# Reading a Nanobody Interface on a YlbF Family Regulator

The target is a YlbF family regulator from a Chloroflexota bacterium.

Target sequence: MLDATTETTGMDTQSVDEALLRLAGQLKSQPAFVALVNAYRNLEADTDAQNLLQEARTLQSQLYFSWSDKDQARLNELVAALNQTPSIIAYHRAEQELRVLFQAVDAVISEAAGVEFALNAKRSCCGG

Starting nanobody, numbered sequentially along the chain: QVQLVESGGGLVQPGGSLRLSCVDSRSIFSNYARNWYRQAPGKERELVAALYRDGHANYADSVKGRFTISRDNAKNTVYLQMRDLKPEDTAVYYCNLLDSRFFVLGPWGQGTQVTVSS

Backbone model:
């Protein structure tokens, strides 16, 4: 079966694809990546954290349509509790460290390519 | 390690205006809502304005109609335009990012002081 994605480019994407897979393999072995995968798994298994998240999501949705000082105060309490929850803390820290890693990768690619790439590329801003 | 820098505070007379700025020099991608908070002496920190990812904004009742939150994505900056300032608006103002997926807040900065007095 032919790979429809690679056949549509008309360029030598096979060698680029191979290089990307090797890069992905190296990135997956990095401590920051391993930490994120483990943190995600632990967060999924933390039923107390998942219950707090579900209540917070419900309140955020309600506040979006109809502001209430009482509902906002409850959401503030949930946010405080979530920010003290070890599984949430670990996930957030792992994500921040992985972001640093990907920014470093983008910097290497940008330097090698002579253009700003991905996370190092600044958007030309026009209004939002 | 998020680096949020608030600026634009100062001393103003009642009825005056100020525009606060919050620069996030490290965020290019964000699932974060960008929020403004304030803390008056002896009071708990309270949310004054929330800017959701889709551009919808909500405001505490005490500031609705007087404060406007906005953002400039090209500059990674969030603004709080404050008009018709009152003495009860006197507080240290902080911005923070709220991860809408997991409701995680970044670390608090030093904030910027707003003082409304004649």
């Amino acid at each position: 079966m032919l790979d429809a994605t690679t056949e549509t480019t008309g360029m030598d994407t096979q060698s680029v694809d191979e290089a990307l897979l090797r890069l992905a393999g190296q990135l997956k072995s990095q401590p920051a990546f391993v930490a994120l995968v483990n943190a995600y798994r632990n967060l999924e298994a933390d039923t107390d954290a998942q219950n707090l998240l579900q209540e917070a999501r419900t309140l955020q949705s309600q506040l979006y349509f109809s502001w209430s000082d009482k509902d906002q105060a409850r959401l503030n309490e949930l946010v405080a509790a979530l920010n003290q929850t070890p599984s949430i803390i670990a996930y957030h820290r792992a994500e921040q460290e992985l972001r640093v890693l990907f920014q470093a990768v983008d910097a290497v690619i940008s330097e090698a390519a002579g253009v700003e790439f991905a996370l190092n590329a600044k958007r030309s801003c026009c209004g939002g | 390690q998020v680096q949020l820098v608030e600026s634009g505070g100062g001393l103003v007379q009642p009825g005056g205006s100020l525009r606060l700025s919050c620069v996030d020099s490290r965020s290019i991608f964000s699932n974060y809502a960008r929020n403004w908070y304030r803390q008056a002496p002896g009071k708990e920190r309270e949310l004054v304005a929330a800017l959701y990812r889709d551009g919808h904004a909500n405001y505490a009742d005490s500031v609705k109609g007087r404060f406007t939150i906005s953002r400039d994505n090209a500059k990674n900056t969030v603004y709080l335009q404050m008009r018709d300032l009152k003495p009860e608006d006197t507080a240290v103002y902080y911005c923070n990012l709220l991860d809408s997926r997991f409701f995680v807040l970044g670390p608090w900065g030093q904030g910027t002081q707003v003082t409304v007095s004649s």

Everything said here about structure and binding is inferred by computation; none of it has been observed in an experiment.

## CDR2 and the target's Y64

What happens in CDR2 if Y52 becomes a larger aromatic and D54 loses its charge, as in Y52W+D54Q? The variant is less likely to bind, by the model, so the starting design remains the reference. There, Y52 packs against the target's Q60 and Y64, and D54 hydrogen-bonds to Y64. With both substitutions, the model finds no placement it trusts, so there are no new contacts to read. Losing aspartate's charge may weaken the link to Y64, but the pair isn't separated.

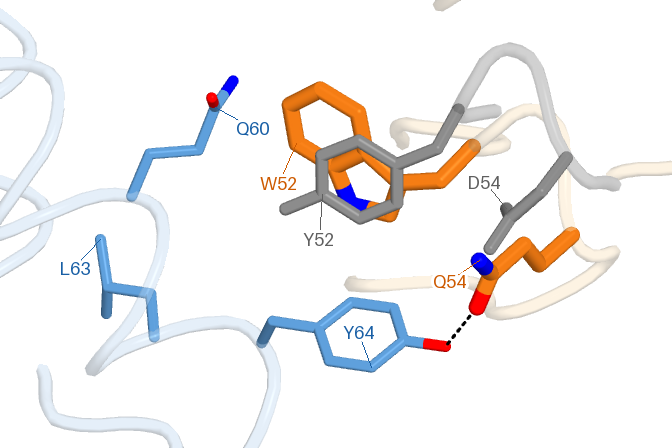
Y52W and D54Q beside the target's Q60, L63 and Y64, with old side chains in gray, new ones in orange and target residues in blue. Here and below, any dashes link polar atoms that lie close in one sampled model; the discussion ignores those that don't recur across predictions.

Can the nanobody manage with less aromatic surface, using Y32Q+Y52L+V104Q? This is a large predicted loss, and the reference stands. Y32 only grazes the target's H92, E95, Q96 and R99, while Y52 packs on Q60 and Y64, and V104 on H92. Again the variant has no dependable pose. Two aromatic rings and one nonpolar side chain go at once, so the blame can't be assigned.

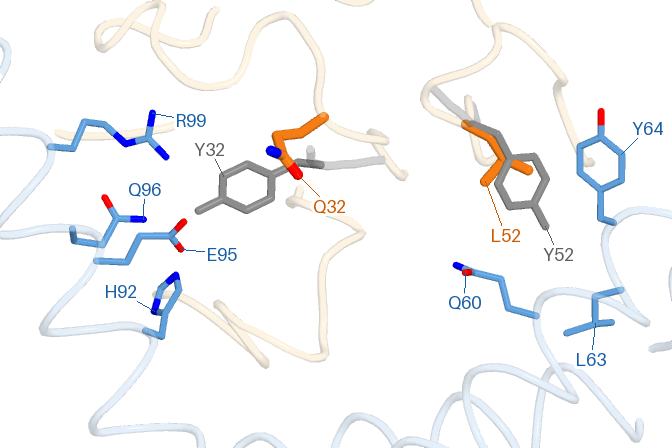
Y52L and Y32Q, with the variant laid onto the earlier design's pose, near the target's Q60, Y64, H92 and E95.

## CDR1, the tip of CDR3 and the target's helices

Would more polar side chains suit CDR1 and the end of CDR3, as in F29S+A33Q+G106S? The model predicts a gain, and this variant becomes the reference. Q33 now hydrogen-bonds to the target's Q60, where A33 had no steady contact. F29 merely brushed R99, and S29 touches nothing steadily; position 106 is out of contact before and after. L98 loses its packing on V79. The new polar contact may help, but the trial doesn't isolate it.

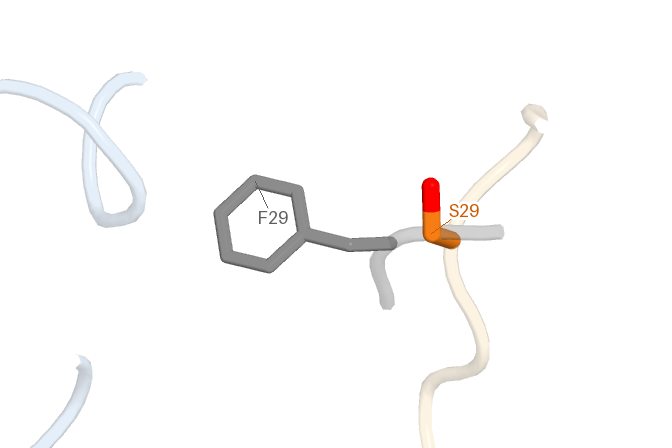
F29S, with the old binder laid onto the new pose; no target residue is close enough to be drawn.

What if CDR3 takes a slightly larger residue at 100 and an aromatic at 104, S100T+V104Y? The variant is more likely to bind, by the model, and becomes the reference. V104 packs on the target's H92; Y104 keeps that contact and adds I88. T100 grazes Q60 just as S100 did. The larger nonpolar surface at 104 is a reasonable, unproven explanation.

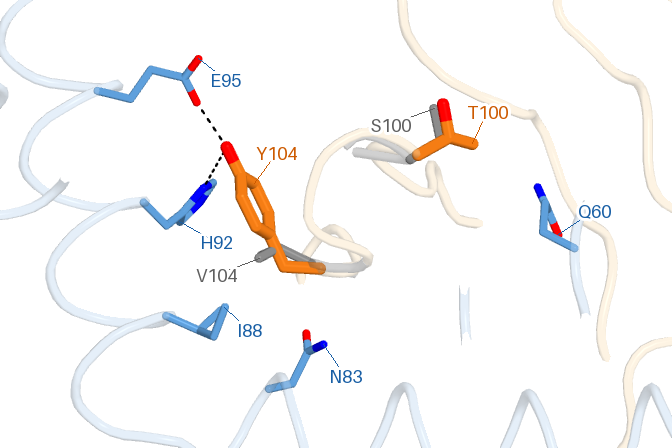
V104Y and S100T near the target's Q60, N83, I88, H92 and E95.

## W67, E95 and the center of CDR3

Do leucines work in place of two polar residues, N58L+R101L? They bring a predicted loss, so the reference is kept. L58 packs on the target's L63 and W67, but it gives up the hydrogen bond N58 makes to L63's backbone. L101 forms a backbone hydrogen bond to R57 but loses R101's salt bridge with E95. Uncharged leucine can't replace that charge pairing, a likely contributor to the drop.

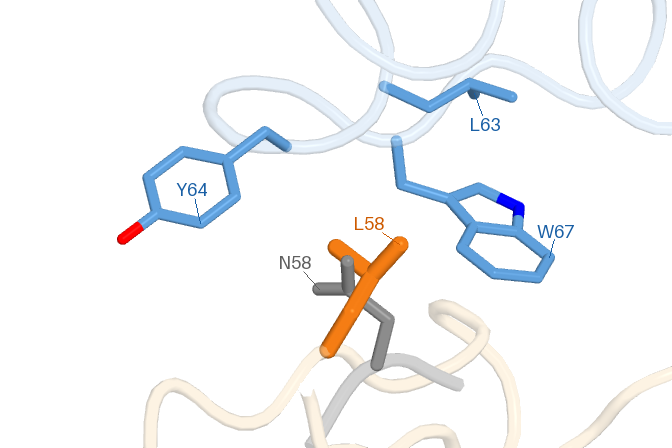
N58L beside the target's L63, Y64 and W67.

How does the center of CDR3 respond to a negative charge, in S29Q+F103D? The variant is far less likely to bind, by the model, and the reference doesn't change. F103 packs among the target's A56, R57, Q60, L75, V79 and L82, and its backbone hydrogen-bonds to N83. The variant loses any reliable pose. S29 had no steady contact, so suspicion falls on F103D: a small charged group probably fits poorly among so many nonpolar neighbors.

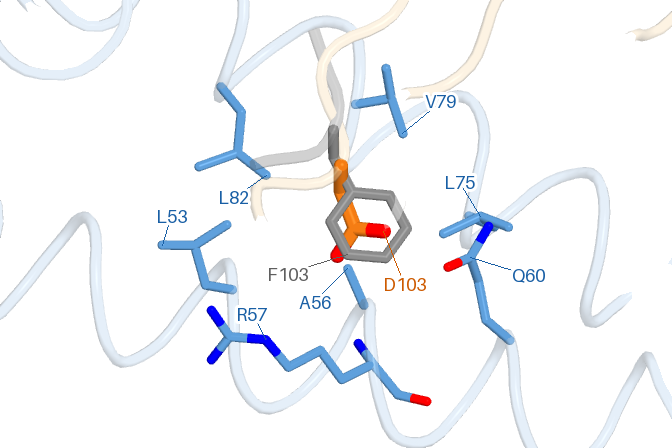
F103D among the target's L53, A56, R57, Q60, L75, V79 and L82.

Can CDR1 turn nonpolar while position 104 turns polar, as in N31T+Q33I+Y104T? The prediction hardly moves, and the reference stays. I33 packs on the target's Q60 instead of hydrogen-bonding to it. T104 gives up I88, but packs on L82 and N83 and hydrogen-bonds to H92. F103 loses V79 and its backbone bond to N83, while F102 gains H92. These gains and losses may roughly cancel.

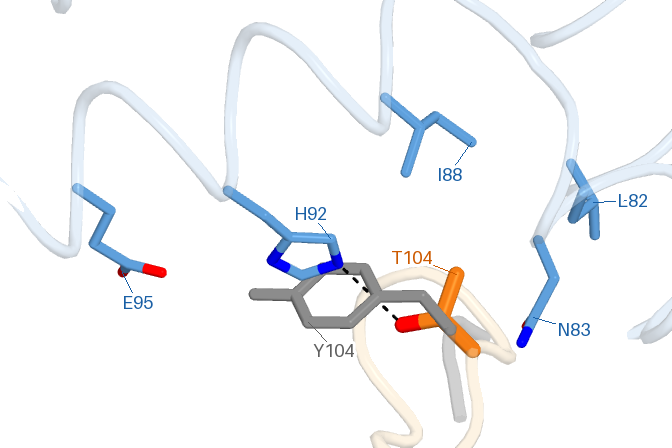
Y104T near the target's L82, N83, I88, H92 and E95.

Does a small polar residue serve at 103, paired with a nonpolar one in CDR2, D54L+F103T? No: the predicted loss is large, and the reference holds. D54's hydrogen bond to the target's Y64 and F103's broad packing are both at stake, and the model offers no trustworthy pose. Threonine has far less nonpolar surface than phenylalanine, and leucine's side chain can't hydrogen-bond. Either change could hurt.

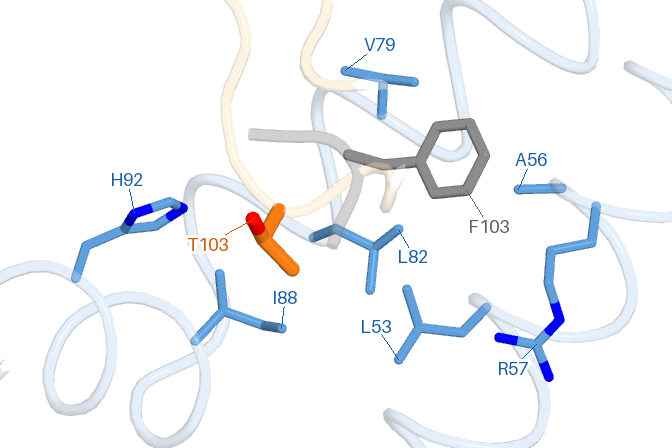
F103T near the target's L53, A56, R57, V79, L82, I88 and H92.

## The edges of CDR2 and CDR3

Can an aromatic stand in for the arginine at 101, in Y59S+R101Y+Y104T? This variant is less likely to bind, by the model, and isn't carried forward. Y101 only skims the target's L53 and R57, and the salt bridge to E95 is gone. S59 grazes W67, as Y59 did, and T104 packs on N83 rather than I88 and H92. The lost charge pairing is a plausible cause, though not an isolated one.

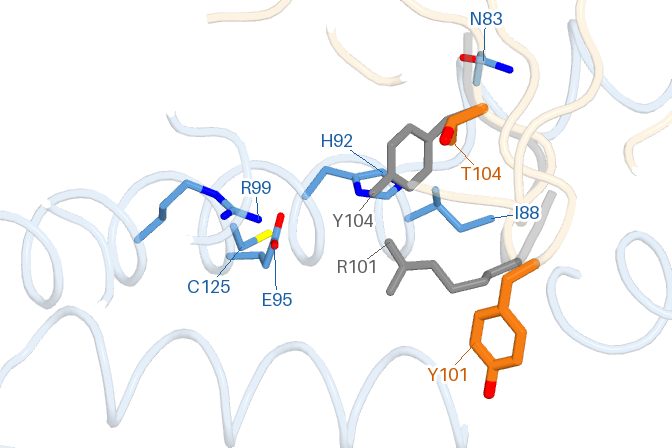
Y104T and R101Y near the target's N83, I88, H92, E95, R99 and C125.

What if charge is added at 56 and 105 while 104 returns to valine, H56K+Y104V+L105E? There is no real predicted change, so the reference remains. K56 still packs on the target's Y64 but loses the hydrogen bond to its backbone. V104 keeps H92 and gives up I88. E105 packs on V79 and keeps the bond to N83, which comes from the binder's own backbone and so needn't depend on the side chain.

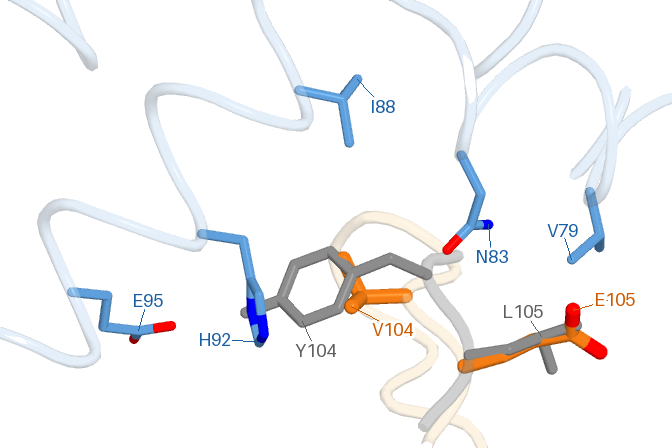
Y104V and L105E near the target's V79, N83, I88, H92 and E95.

How much side chain can be stripped from CDR2 and the start of CDR3, with Y52G+Y59L+L98N? The variant suffers a large predicted loss, leaving the reference in place. Y52 packs on the target's Y64, L98 on V79, and Y59 lightly touches W67. The variant has no credible pose. Glycine has no side chain to pack with, which may matter, but three substitutions arrive together.

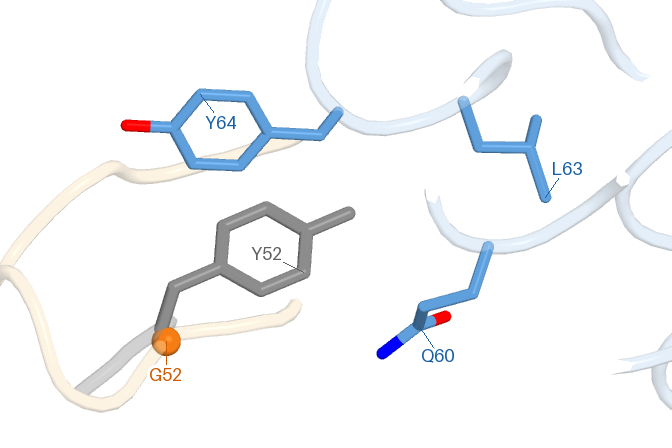
Y52G, with the variant laid onto the earlier design's pose, near the target's Q60, L63 and Y64.

Could nonpolar residues at 54 and 56 work alongside an amide at 103, D54V+H56F+F103Q? By the model, binding becomes far less likely, and the reference is unchanged. D54 and H56 both hydrogen-bond to the target's Y64, H56 through Y64's backbone. Neither valine nor phenylalanine has a side chain that can do so, and glutamine is a polar substitute for F103's nonpolar ring. No reliable pose emerges, and the three effects stay tangled.

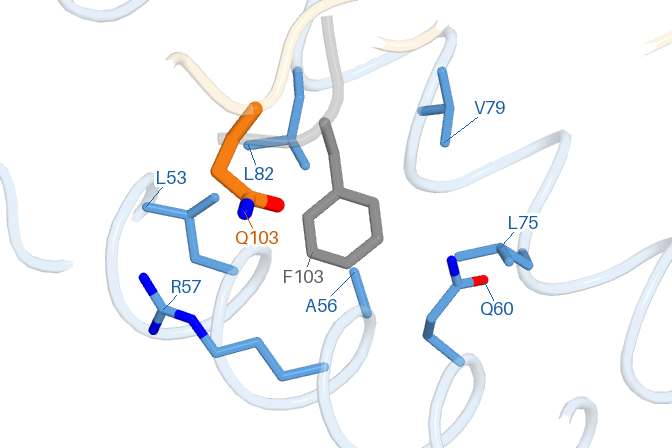
F103Q, with the variant laid onto the earlier design's pose, among the target's L53, A56, R57, Q60, L75, V79 and L82.

Does a bigger ring at 102 pair well with a charge at 104, F102W+Y104D? A predicted loss follows, and the reference stays put. W102 keeps F102's packing on the target's L43, L53 and Y91. D104 hydrogen-bonds to H92 but no longer packs on I88. A charged side chain is probably a poor partner for nonpolar I88, although the tryptophan isn't cleared.

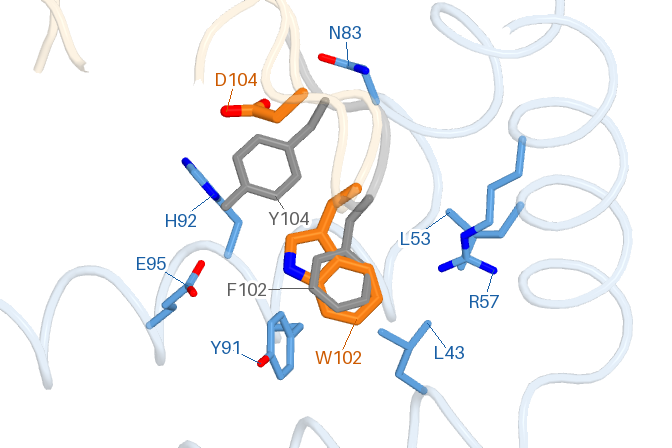
F102W and Y104D near the target's L43, L53, R57, N83, Y91, H92 and E95.

Are both tyrosines needed, or will smaller polar residues do, as in Y52N+Y104T? The model sees little difference, and the reference is retained. N52 still packs on the target's Y64. T104 swaps packing on I88 and H92 for packing on N83 and a hydrogen bond to H92. F103 loses V79 and its backbone bond to N83. The new polar contact may offset some of the lost packing.

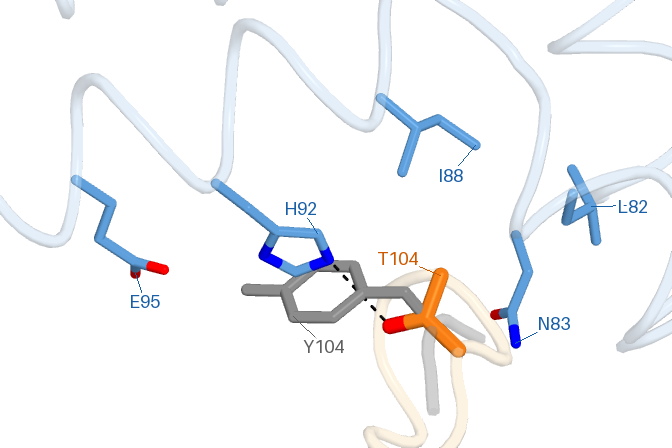
Y104T near the target's L82, N83, I88, H92 and E95.

What does a negative charge do at 56, with tyrosine again at 101, in H56D+R101Y? The variant is less likely to bind, by the model, so it isn't adopted. D56 still packs on and hydrogen-bonds to the target's Y64, though no longer to its backbone. Y101 has a backbone hydrogen bond to R57 but no salt bridge with E95. Losing that charge pairing may explain the drop, with H56D as a possible accomplice.

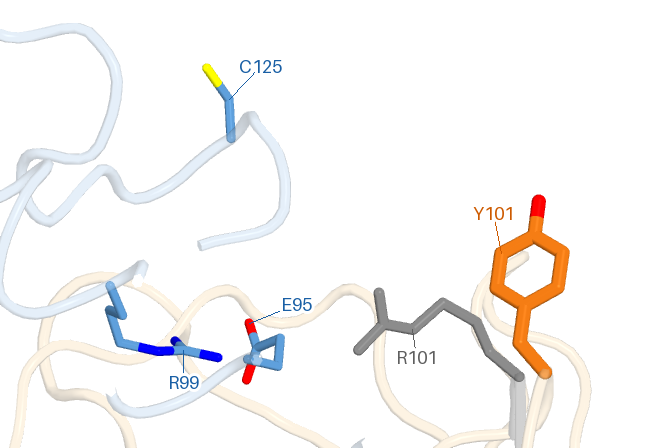
R101Y near the target's E95, R99 and C125.

## Residues 58, 102 and 105

Can a long charged residue at 58 combine with a leaner 102 and an acidic 105, N58R+F102L+L105E? The model predicts a gain, and this variant becomes the reference. R58 keeps the hydrogen bond to the backbone of the target's L63 and packs on both L63 and W67. L102 trades L43 and L53 for I88 and H92, keeping Y91. E105 retains its contacts with V79 and N83, A60 now packs on W67, and Y104 reaches I89. Arginine's longer side chain may account for the added packing at 58; the overall gain belongs to the trio.

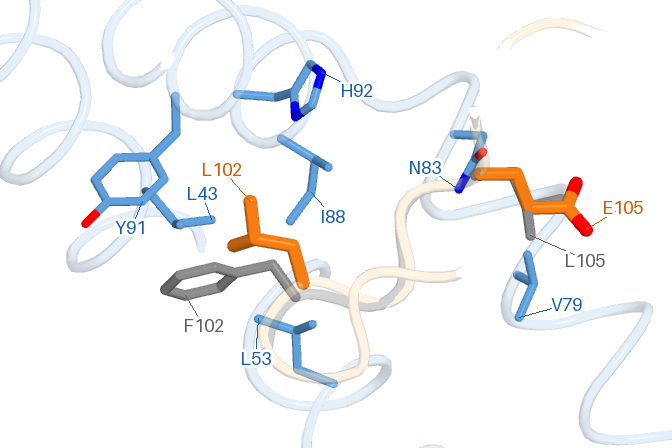
F102L and L105E near the target's L43, L53, V79, N83, I88, Y91 and H92.

## Y64 and H92 once more

Will the target's Y64 accept two leucines, Y52L+D54L? The predicted loss is large, and the reference keeps its place. L52 holds Y64 but drops Q60, while L54 barely reaches Y64 and loses the hydrogen bond. Nearby, H56 loses its bond to Y64's backbone, and L47 and A60 lose W67; T100 gains Q60. Leucine's inability to hydrogen-bond through its side chain probably contributes.

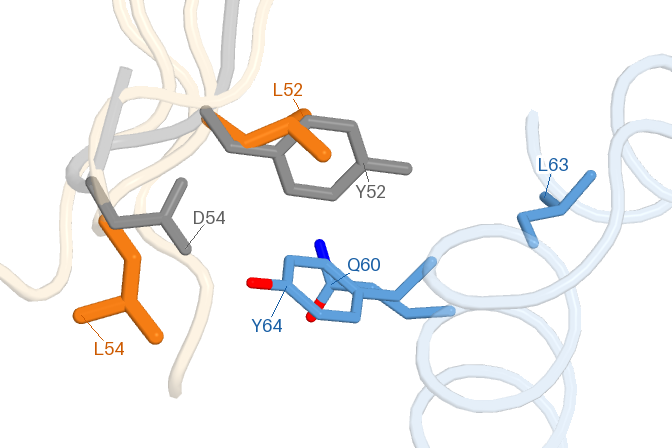
Y52L and D54L near the target's Q60, L63 and Y64.

What if the charge at 54 is reversed while 32 and 104 become amides, Y32N+D54K+Y104Q? Binding is far less likely, by the model, and the reference is kept. K54 only grazes the target's Y64, without D54's hydrogen bond. Q104 gains a bond to L82's backbone and keeps N83, I88 and H92, but not I89. N32 loses a faint touch on Q96, R58 loses L63, and A60 loses W67. The weakened Y64 contact is one likely factor among several.

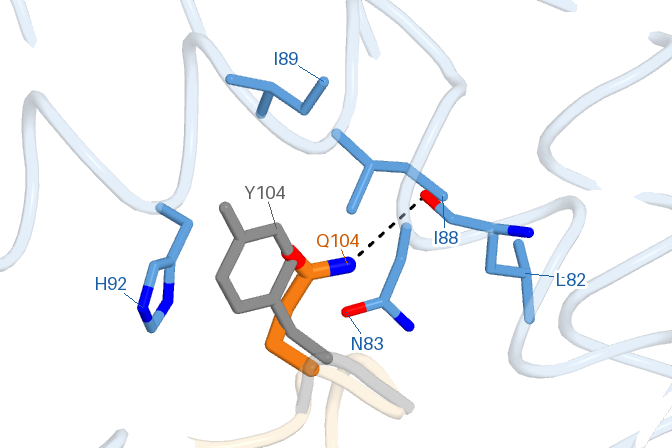
Y104Q near the target's L82, N83, I88, I89 and H92.

## The final design

The best design is the N58R+F102L+L105E variant, which also carries F29S, A33Q, S100T, V104Y and G106S. By the model, it is far more likely to bind than the starting nanobody.

Final nanobody: QVQLVESGGGLVQPGGSLRLSCVDSRSISSNYQRNWYRQAPGKERELVAALYRDGHARYADSVKGRFTISRDNAKNTVYLQMRDLKPEDTAVYYCNLLDTRLFYESPWGQGTQVTVSS

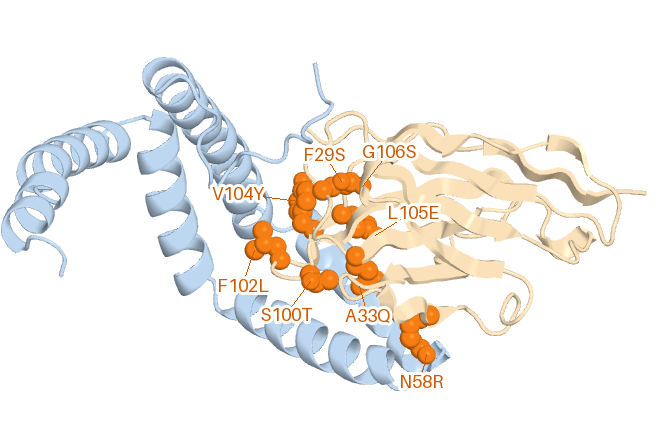
The whole final complex, with the target in pale blue, the binder in pale orange and the side chains that differ from the start as orange spheres.

## What this target wants from a binder

The predictions favor a large aromatic at 103, set among the target's A56, R57, Q60, L75 and V79. Aspartate, threonine and glutamine there all accompany large losses, most tellingly aspartate, whose only companion sat at a position without steady contact.

Around the target's Y64, they favor aspartate at 54 and a side chain at 52 that still packs. Every replacement of D54 coincides with a loss, always in company. At 52, leucine and glycine appear in far weaker variants, yet asparagine is tolerated. Histidine at 56 adds a bond to Y64's backbone; lysine passes, while aspartate and phenylalanine appear only in losing combinations.

Arginine at 101 is worth keeping for its salt bridge with the target's E95: leucine and tyrosine both come with losses, though never alone. Arginine at 58 suits L63 and W67, where leucine fares worse in its own pairing.

Position 104 is more forgiving. Tyrosine offers broad packing around I88 and H92, but threonine and valine can hold level; aspartate and glutamine appear only in weaker variants. Leucine at 102 and glutamate at 105 belong to the best combination, without individual proof. One open question is D99, which sits near E95 with the same charge and was never varied.